Substitutions in an antibody Fv against a bacterial copper-exporting P-type ATPase A

Target, copper-exporting P-type ATPase A (possibly a single domain of it): MLKLKVEGMTCNHCVMAVKKALSRGPGVERAEVSLERGEALVEGNADPKALIQAVEAEGYRAEVLA

Starting Fv, with VH and VL each numbered sequentially: VH: QVQLQQSGAELAKPGASVNLSCKASGYTFTSYIMHWVKQRPGQGLEWIGYIYPGSGYTSYNQQFKDKATLTADKSSSTAYMQLSRLTYEDSSVYYCARQTRLSDPNKPYGLVWGTGTTVTVSS VL: DVLMTQIPLSLPVSLGDQASISCRSSQNLLSDDGINFLEWYLQKPGQSPKLLIYKASNRASGVPDRFSGSGSGTDFTLKISRVEAEDLGVYYCFQDWHLPDTFGSGTKLEIK

In silico complex, binder last:
Amino acid sequence: MLKLKVEGMTCNHCVMAVKKALSRGPGVERAEVSLERGEALVEGNADPKALIQAVEAEGYRAEVLA
Amino acid sequence: QVQLQQSGAELAKPGASVNLSCKASGYTFTSYIMHWVKQRPGQGLEWIGYIYPGSGYTSYNQQFKDKATLTADKSSSTAYMQLSRLTYEDSSVYYCARQTRLSDPNKPYGLVWGTGTTVTVSS
Amino acid sequence: DVLMTQIPLSLPVSLGDQASISCRSSQNLLSDDGINFLEWYLQKPGQSPKLLIYKASNRASGVPDRFSGSGSGTDFTLKISRVEAEDLGVYYCFQDWHLPDTFGSGTKLEIK
């Protein structure tokens, strides 16, 4: 279980973009994104750097929390 | 306006490598995903992969992982695809295509395509 | 890999006819957020593909209203209410919900 802080999400379309980017990541089984907390939870065996880069490719900022 | 100007036709022998270029203008090159797509003569389209020029992050179709290498030069706003160990099956038109962003629901979401580069592999 | 099956592969029409093209995906393209990640492109002879429809049903900028997209999940349709000469070419559906991204086999719209 990987938790990311995601900055720049202001609406549900932002959440969709981040969720799409994470869900397509290699080794990702499930991704949940909270607009209210500005966070994402990622299940699976995925490289955190690859996930951060995928989210940033959509125009947001991301970093690992735990 | 967005323009993706691709390099000219390539004629190569089996076993060689070629480097195809895609020069972007009319938008912030480093902020948008760039896709590459193959089209064999008289046939459909195959997705090769993409690069995010802002970081150099790449995602490949597994079928092309050992064939194509995607890079980007931020200073020239140019994306590159190297095709290695060419065979006759690599003869195709290759497109670069910029992806728009999903975050604006009132703007088109999809690909803006380059001019295409024809690669011909022959002895 | 998601297989995108288009029917028909060739669609001969007379100018002014209605045309209908089917695209079926082997996996669901409807996201949890209610978005169908399905696009339609037209490639006219000698040209690069050009976006017609995105998110299954939205027309791209400058696309005439005679083009309409419909469907959800795995079954999608592109309709042209009155075919004009400039509509001739090859139509492709495309999905980018599942990696690798995949295109349909294409439907060639041509004059009878």

The structures and all effects on binding described here came from a predictive model's assessment of the interface, and none was measured.

1. Changing VH leucine 102 to valine gave a large predicted loss. Leu102, in CDR-H3, had rested against the target's helical residues Met16 and Ala17, and with valine the Fv could not be docked reliably. The shorter, β-branched side chain probably could not fill the same hydrophobic patch.

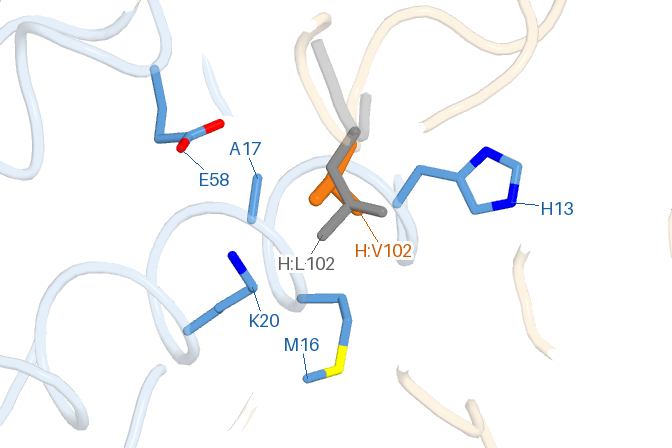
VH leucine 102 to valine near target His13, Met16, Ala17, Lys20 and Glu58, with the old side chain gray, the new one orange and the target's residues blue. Only one of the repeated predictions is pictured each time, with dashes for its possible hydrogen bonds; the text goes by what most predictions agree on, which may be fewer bonds.

2. The variant combining VH serine 103 to threonine with VL aspartate 96 to glycine was predicted to bind far worse. Ser103 had only grazed target His13 and Tyr60, whereas Asp96, in CDR-L3, had formed a salt bridge with Lys20 and used its backbone to hydrogen-bond to Lys20 and Arg24. No dependable complex emerged. Losing the carboxylate seemed the likelier cause, though the substitutions were not separated.

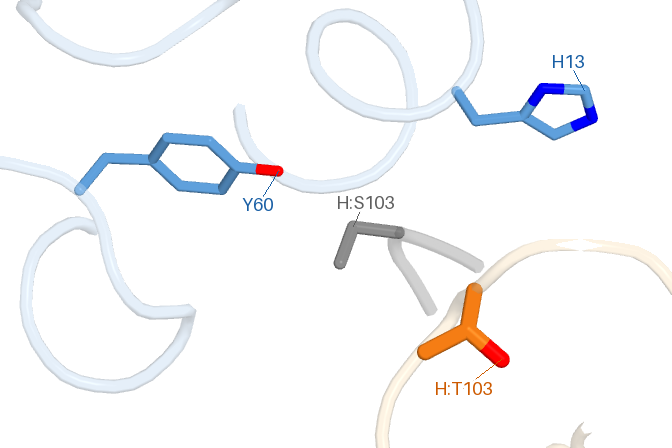
VH serine 103 to threonine, overlaid on the earlier design's pose, with target His13 and Tyr60.

3. With VH arginine 101 to asparagine and VL leucine 99 to alanine, predicted affinity decreased sharply. Arg101 had lain at the fringe of target Glu58 and Gly59, and Leu99 against Arg24. The variant's placement was uncertain, and either the missing positive charge near Glu58 or the reduced cover over Arg24 could have been responsible.

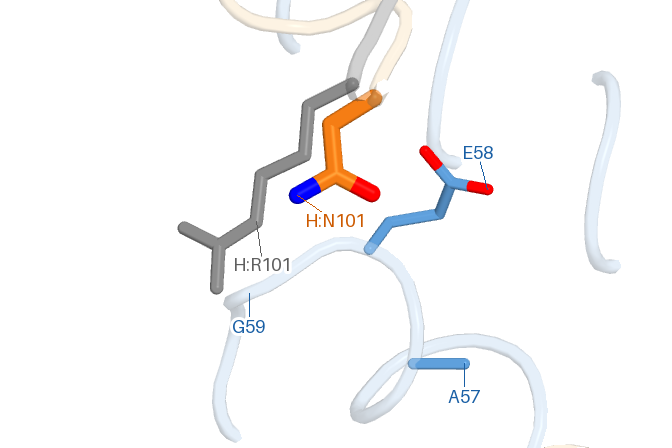
VH arginine 101 to asparagine, with target Ala57, Glu58 and Gly59.

4. Predicted binding was greatly reduced by VH tyrosine 109 to glutamine. This CDR-H3 tyrosine had hydrogen-bonded to target Lys20, and without it the model settled on no clear arrangement. Glutamine can also accept a hydrogen bond, so the reach and rigidity of the phenol ring probably mattered.

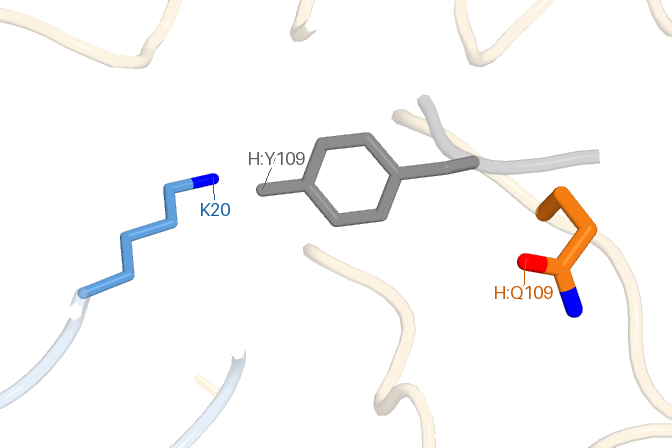
VH tyrosine 109 to glutamine, with target Lys20.

5. VH proline 108 to aspartate, together with VL alanine 56 to glycine, left predicted binding essentially unchanged. Neither position engaged the target consistently, before or after. Elsewhere VL Trp97 picked up target Ser23 while VH Pro105 let go of His13. The starting Fv remained the working design.

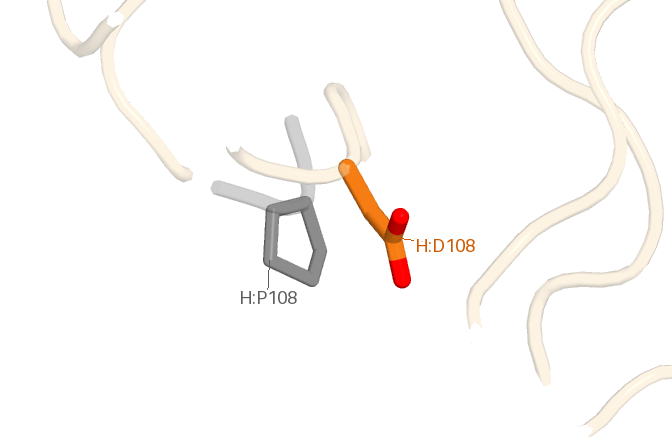
VH proline 108 to aspartate, with no target residue near enough to draw.

6. A large predicted loss followed VH leucine 102 to proline with VL tryptophan 97 to phenylalanine. The leucine had covered target Met16 and Ala17, and the tryptophan had leaned on Lys20, but the variant could not be positioned with confidence. Proline shortens the side chain and constrains the backbone, which would fit the valine result, although the phenylalanine may have contributed.

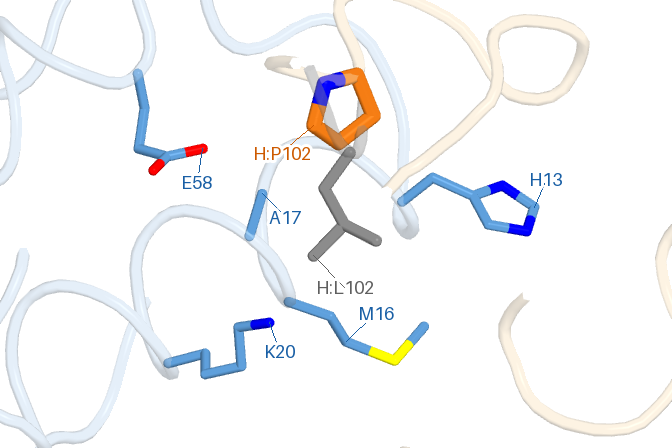
VH leucine 102 to proline, with target His13, Met16, Ala17, Lys20 and Glu58.

7. Pairing VH serine 59 to isoleucine with VL tryptophan 97 to serine produced a predicted gain. Position 59 in CDR-H2, previously without a lasting contact, now brushed target Pro26, while position 97 gave up Lys20 and only skimmed Arg24. More appeared elsewhere, as VH Ser55 hydrogen-bonded to target Gln53, VH Arg101 settled against Glu58, and VH Ser103 against Tyr60. Removing the bulky indole, adding a hydrophobic group near Pro26, or both may have seated VH better. This became the working design.

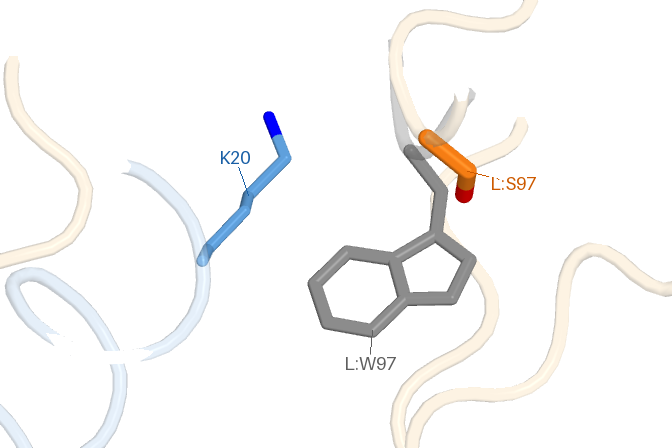
VL tryptophan 97 to serine, with target Lys20.

8. VH tyrosine 109 to aspartate was predicted to bind worse. Despite its complementary charge, aspartate made no persistent contact in place of the hydrogen bond to target Lys20. VL Asp96 also lost its backbone bond to that lysine, and VH Leu102 slipped off Met16. Like glutamine, aspartate was probably too short to stand in for tyrosine.

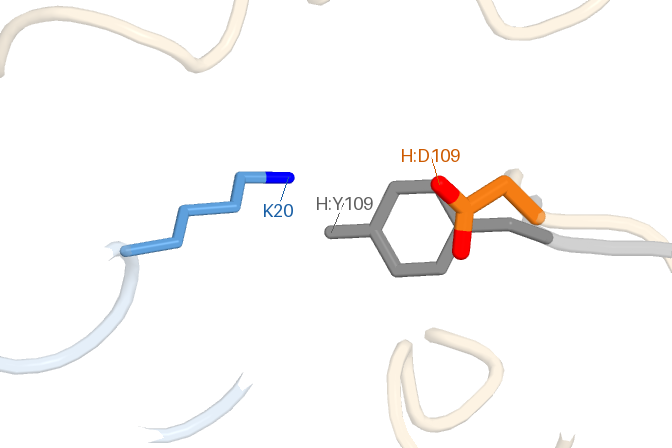
VH tyrosine 109 to aspartate, with target Lys20.

9. Replacing VH asparagine 106 with aspartate made no appreciable difference to predicted binding. Neither side chain at this CDR-H3 position engaged the target, so the added charge had no evident partner. VL Leu99 lost its contact with target Pro26, and the substitution was not kept.

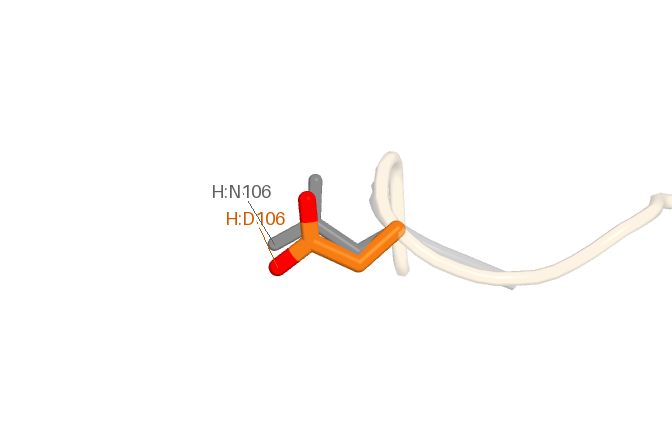
VH asparagine 106 to aspartate, with no target residue near enough to draw.

10. Predicted affinity decreased with VL aspartate 33 to serine. Serine preserved the CDR-L1 contact with target Met16 but could not form the salt bridge with Lys19. Neighbouring VL Asp32 took over that bridge and VH Tyr57 met target Ala54, while the VH Ser55 bond to Gln53 and the VL Leu99 contact with Pro26 disappeared. The substitute bridge apparently did not compensate, suggesting that the charge was better placed at 33.

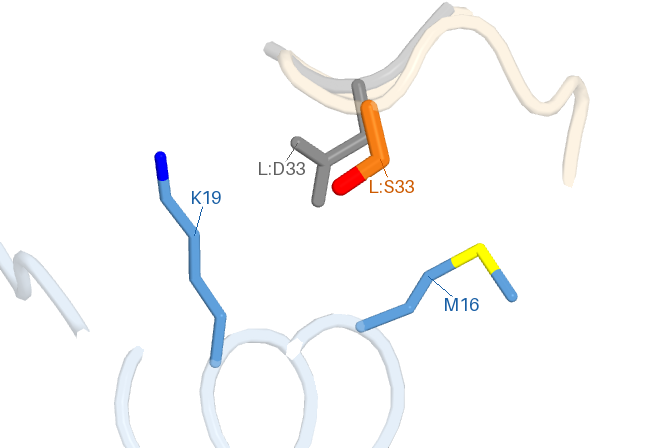
VL aspartate 33 to serine, with target Met16 and Lys19.

11. VH glutamine 99 to glutamate and VL isoleucine 35 to valine together improved predicted binding. Gln99, at the base of CDR-H3, had made only glancing contact with target Glu58. Glutamate formed a salt bridge with Arg24, despite lying near the like charge of Glu58, while the smaller Val35 drew away from Met16. In CDR-H2, Tyr52 added contacts with target Gln53 and Ala54, and Tyr57 hydrogen-bonded to Asp47. The new bridge was a plausible source of the gain, but it was not tested alone. Both substitutions entered the working design.

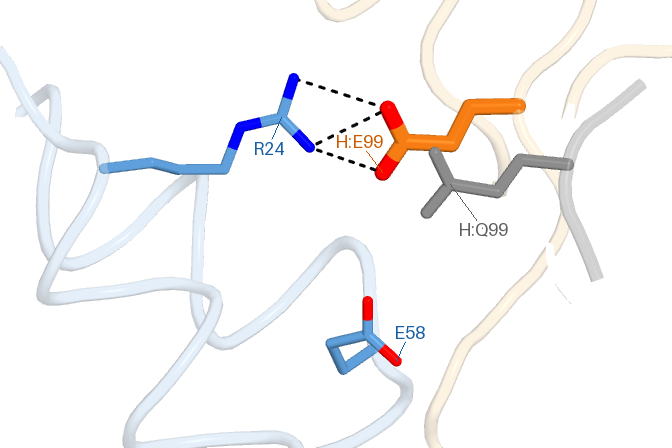
VH glutamine 99 to glutamate, with target Arg24 and Glu58.

12. The variant carrying VH leucine 102 to alanine and VL serine 97 to tryptophan showed a large predicted loss. Alanine kept its backbone hydrogen bonds to target His13 and Glu58 and still touched Ala17, but no longer reached Met16 or Lys20. The restored tryptophan lay against Lys20, and VL Phe37 met Met16. Meanwhile VH Glu99 lost its bridge to Arg24, VH Tyr57 its bond to Asp47, and VH Ser103 its backbone bond to Glu58. A gap at 102, crowding at 97, or both could have unsettled the interface.

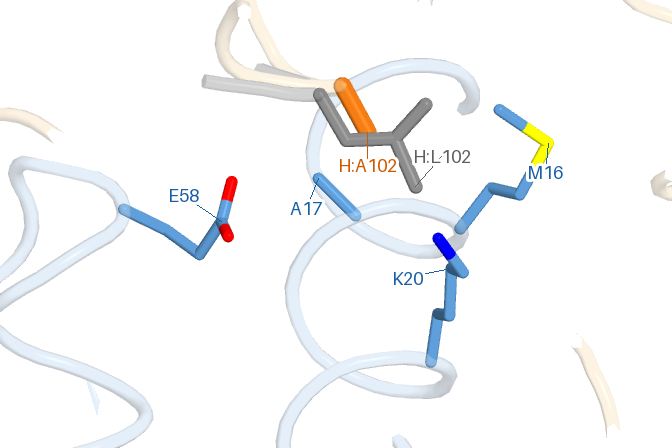
VH leucine 102 to alanine, with target Met16, Ala17, Lys20 and Glu58.

13. Lengthening VL aspartate 96 to glutamate greatly reduced predicted binding. The salt bridges to target Lys20 and Arg24 survived, but the backbone hydrogen bond moved from Lys20 to Arg24 and the close packing with Arg24 was lost. These modest shifts did not readily explain so large an effect. The extra methylene may have been hard to accommodate between the basic side chains.

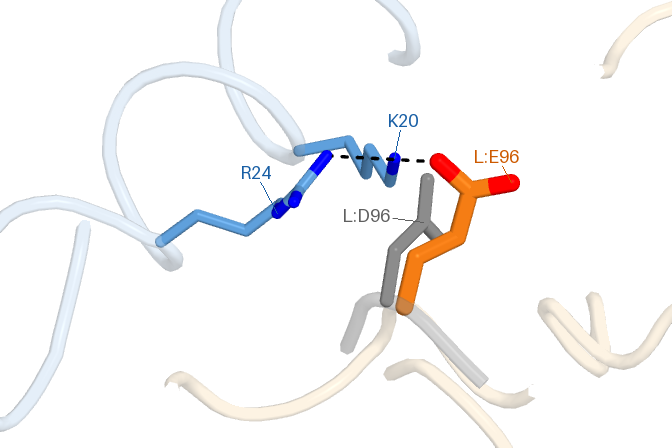
VL aspartate 96 to glutamate, with target Lys20 and Arg24.

14. With VH tyrosine 109 to tryptophan and VL aspartate 33 to glutamine, the Fv was predicted to bind far worse. Tyr109 had been hydrogen-bonding to target Lys20 and Arg24, and Asp33 had touched Met16 and paired with Lys19. The variant had no trustworthy binding geometry. Tryptophan lacks the hydroxyl and glutamine the charge, so either might have been costly, consistent with the earlier single substitutions.

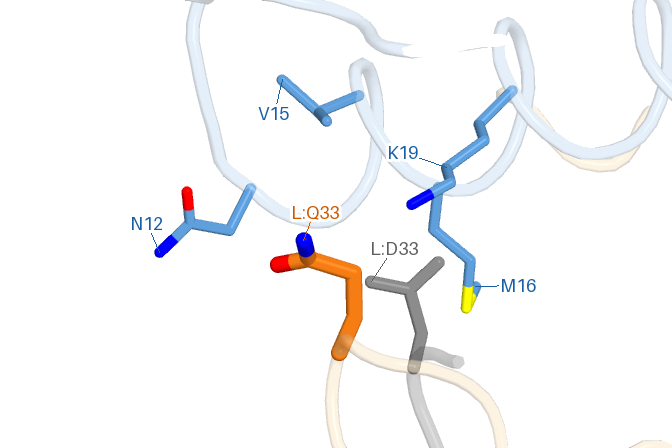
VL aspartate 33 to glutamine, with target Asn12, Val15, Met16 and Lys19.

15. Predicted affinity decreased steeply for VL phenylalanine 37 to leucine with VL aspartate 101 to glutamate. Leu37 still lay against target Lys20, and Glu101 still bridged to Arg24. Around them, VH Glu99 gained a bridge to Lys20 and VL Val35 reached Met16, but VL Asp96 lost its backbone bond to Lys20 and its packing with Arg24, and VH Ser103 eased away from Glu58. The contacts offered no clear explanation, though an aromatic face may suit the lysine better than leucine does.

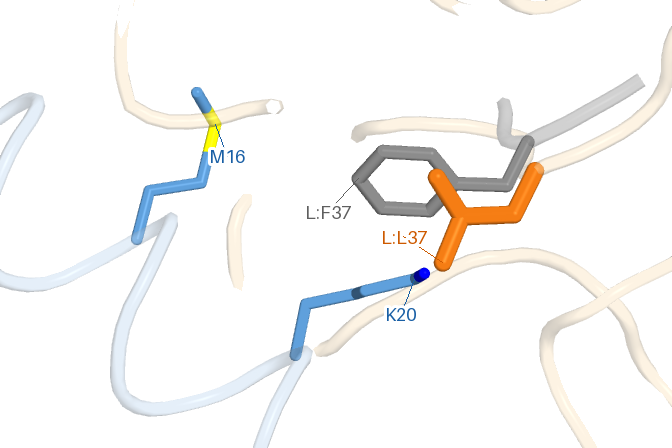
VL phenylalanine 37 to leucine, with target Met16 and Lys20.

16. VH tyrosine 52 to leucine, made alongside VH proline 105 to isoleucine, brought a large predicted loss. Leu52 retained target Gln53 and Ala57 but not Ala54, and Ile105 touched His13 as proline had. VH Tyr57 lost its bond to Asp47 and VL Asp96 its packing with Arg24, while VL Val35 reached Met16. The flat ring may have covered the alanine-rich helix better, or the proline may have held CDR-H3 in shape.

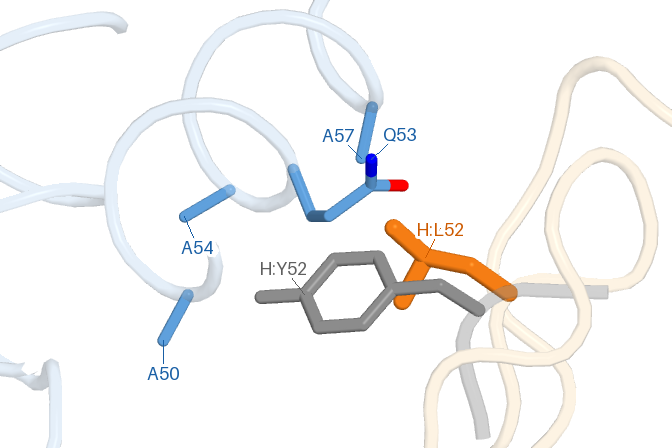
VH tyrosine 52 to leucine, with target Ala50, Gln53, Ala54 and Ala57.

17. Combining VH arginine 101 to asparagine with VL leucine 99 to glutamate was predicted to weaken binding severely. In the working design, Arg101 hydrogen-bonded to the backbone of target Ala57 and lay along Glu58, and Leu99 covered Arg24 and Pro26. The variant's orientation on the target was unresolved. As in variant 3, both positions changed at once, so their contributions could not be distinguished.

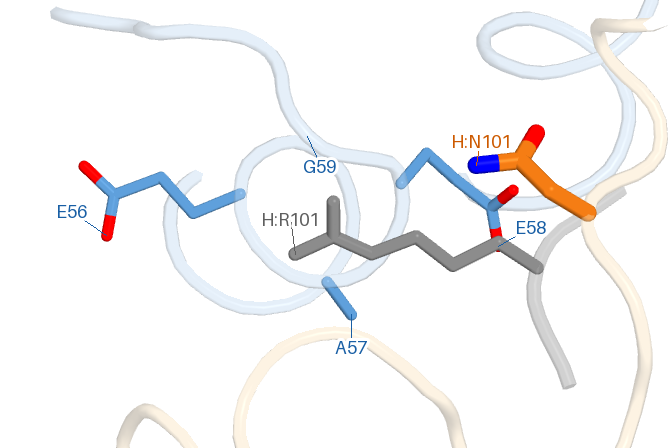
VH arginine 101 to asparagine, with target Glu56, Ala57, Glu58 and Gly59.

18. Trimming VL aspartate 101 to alanine increased predicted affinity. This CDR-L3 position gave up its salt bridge with target Arg24 and made no stable contact in its place. VL Asp96 also lost its backbone bond to Lys20 and its packing with Arg24, and VL Leu99 left Pro26, so the contacts did not account for the gain. With VH Glu99 and VL Asp96 already paired to Arg24, another buried carboxylate may have cost more in desolvation and repulsion than it returned. The alanine was kept.

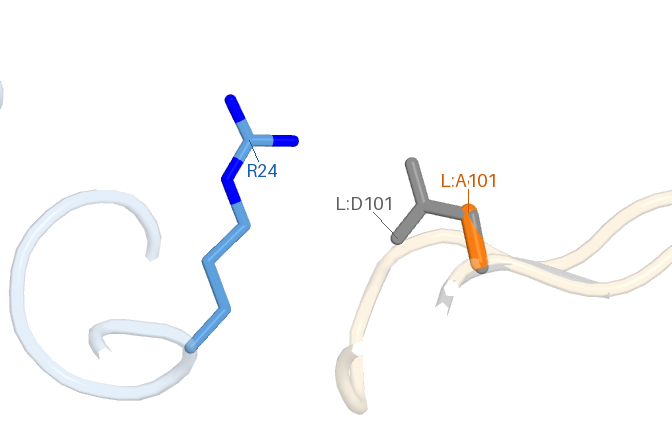
VL aspartate 101 to alanine, with target Arg24.

Variant 18 was the best design, with a confidently modelled interface and a large predicted gain over the start. It carried VH Ile59 and Glu99, and VL Val35, Ser97 and Ala101.

Final Fv: VH: QVQLQQSGAELAKPGASVNLSCKASGYTFTSYIMHWVKQRPGQGLEWIGYIYPGSGYTIYNQQFKDKATLTADKSSSTAYMQLSRLTYEDSSVYYCARETRLSDPNKPYGLVWGTGTTVTVSS VL: DVLMTQIPLSLPVSLGDQASISCRSSQNLLSDDGVNFLEWYLQKPGQSPKLLIYKASNRASGVPDRFSGSGSGTDFTLKISRVEAEDLGVYYCFQDSHLPATFGSGTKLEIK

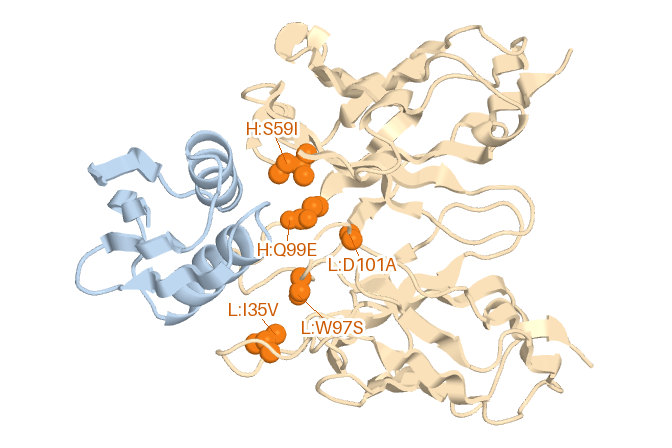
The whole final complex, with the target pale blue, the Fv pale orange and the side chains that differ from the start as orange spheres.

Against this target, the predictions favored well-placed acidic groups facing its basic helix: VL Asp33 for Lys19, VL Asp96 for Lys20 and Arg24, and probably VH Glu99 for Arg24. VH Tyr109 supplied a long-reaching hydroxyl to Lys20, and VH Leu102 a hydrophobic side chain large enough to span Met16, Ala17 and Lys20. Shortening either, neutralizing VL Asp33 or lengthening VL Asp96 was disfavored. More charge was not always helpful, since alanine was preferred to aspartate at VL 101.

The remaining preferences rested on paired substitutions and were less certain. The predictions favored keeping the ring of VH Tyr52 over target Gln53, Ala54 and Ala57, VH Arg101 and Ser103 beside Glu58, VL Phe37 against Lys20, and VL Leu99 against Arg24. They also leaned toward a hydrophobic residue at VH 59 near Pro26, and a small side chain in place of tryptophan at VL 97.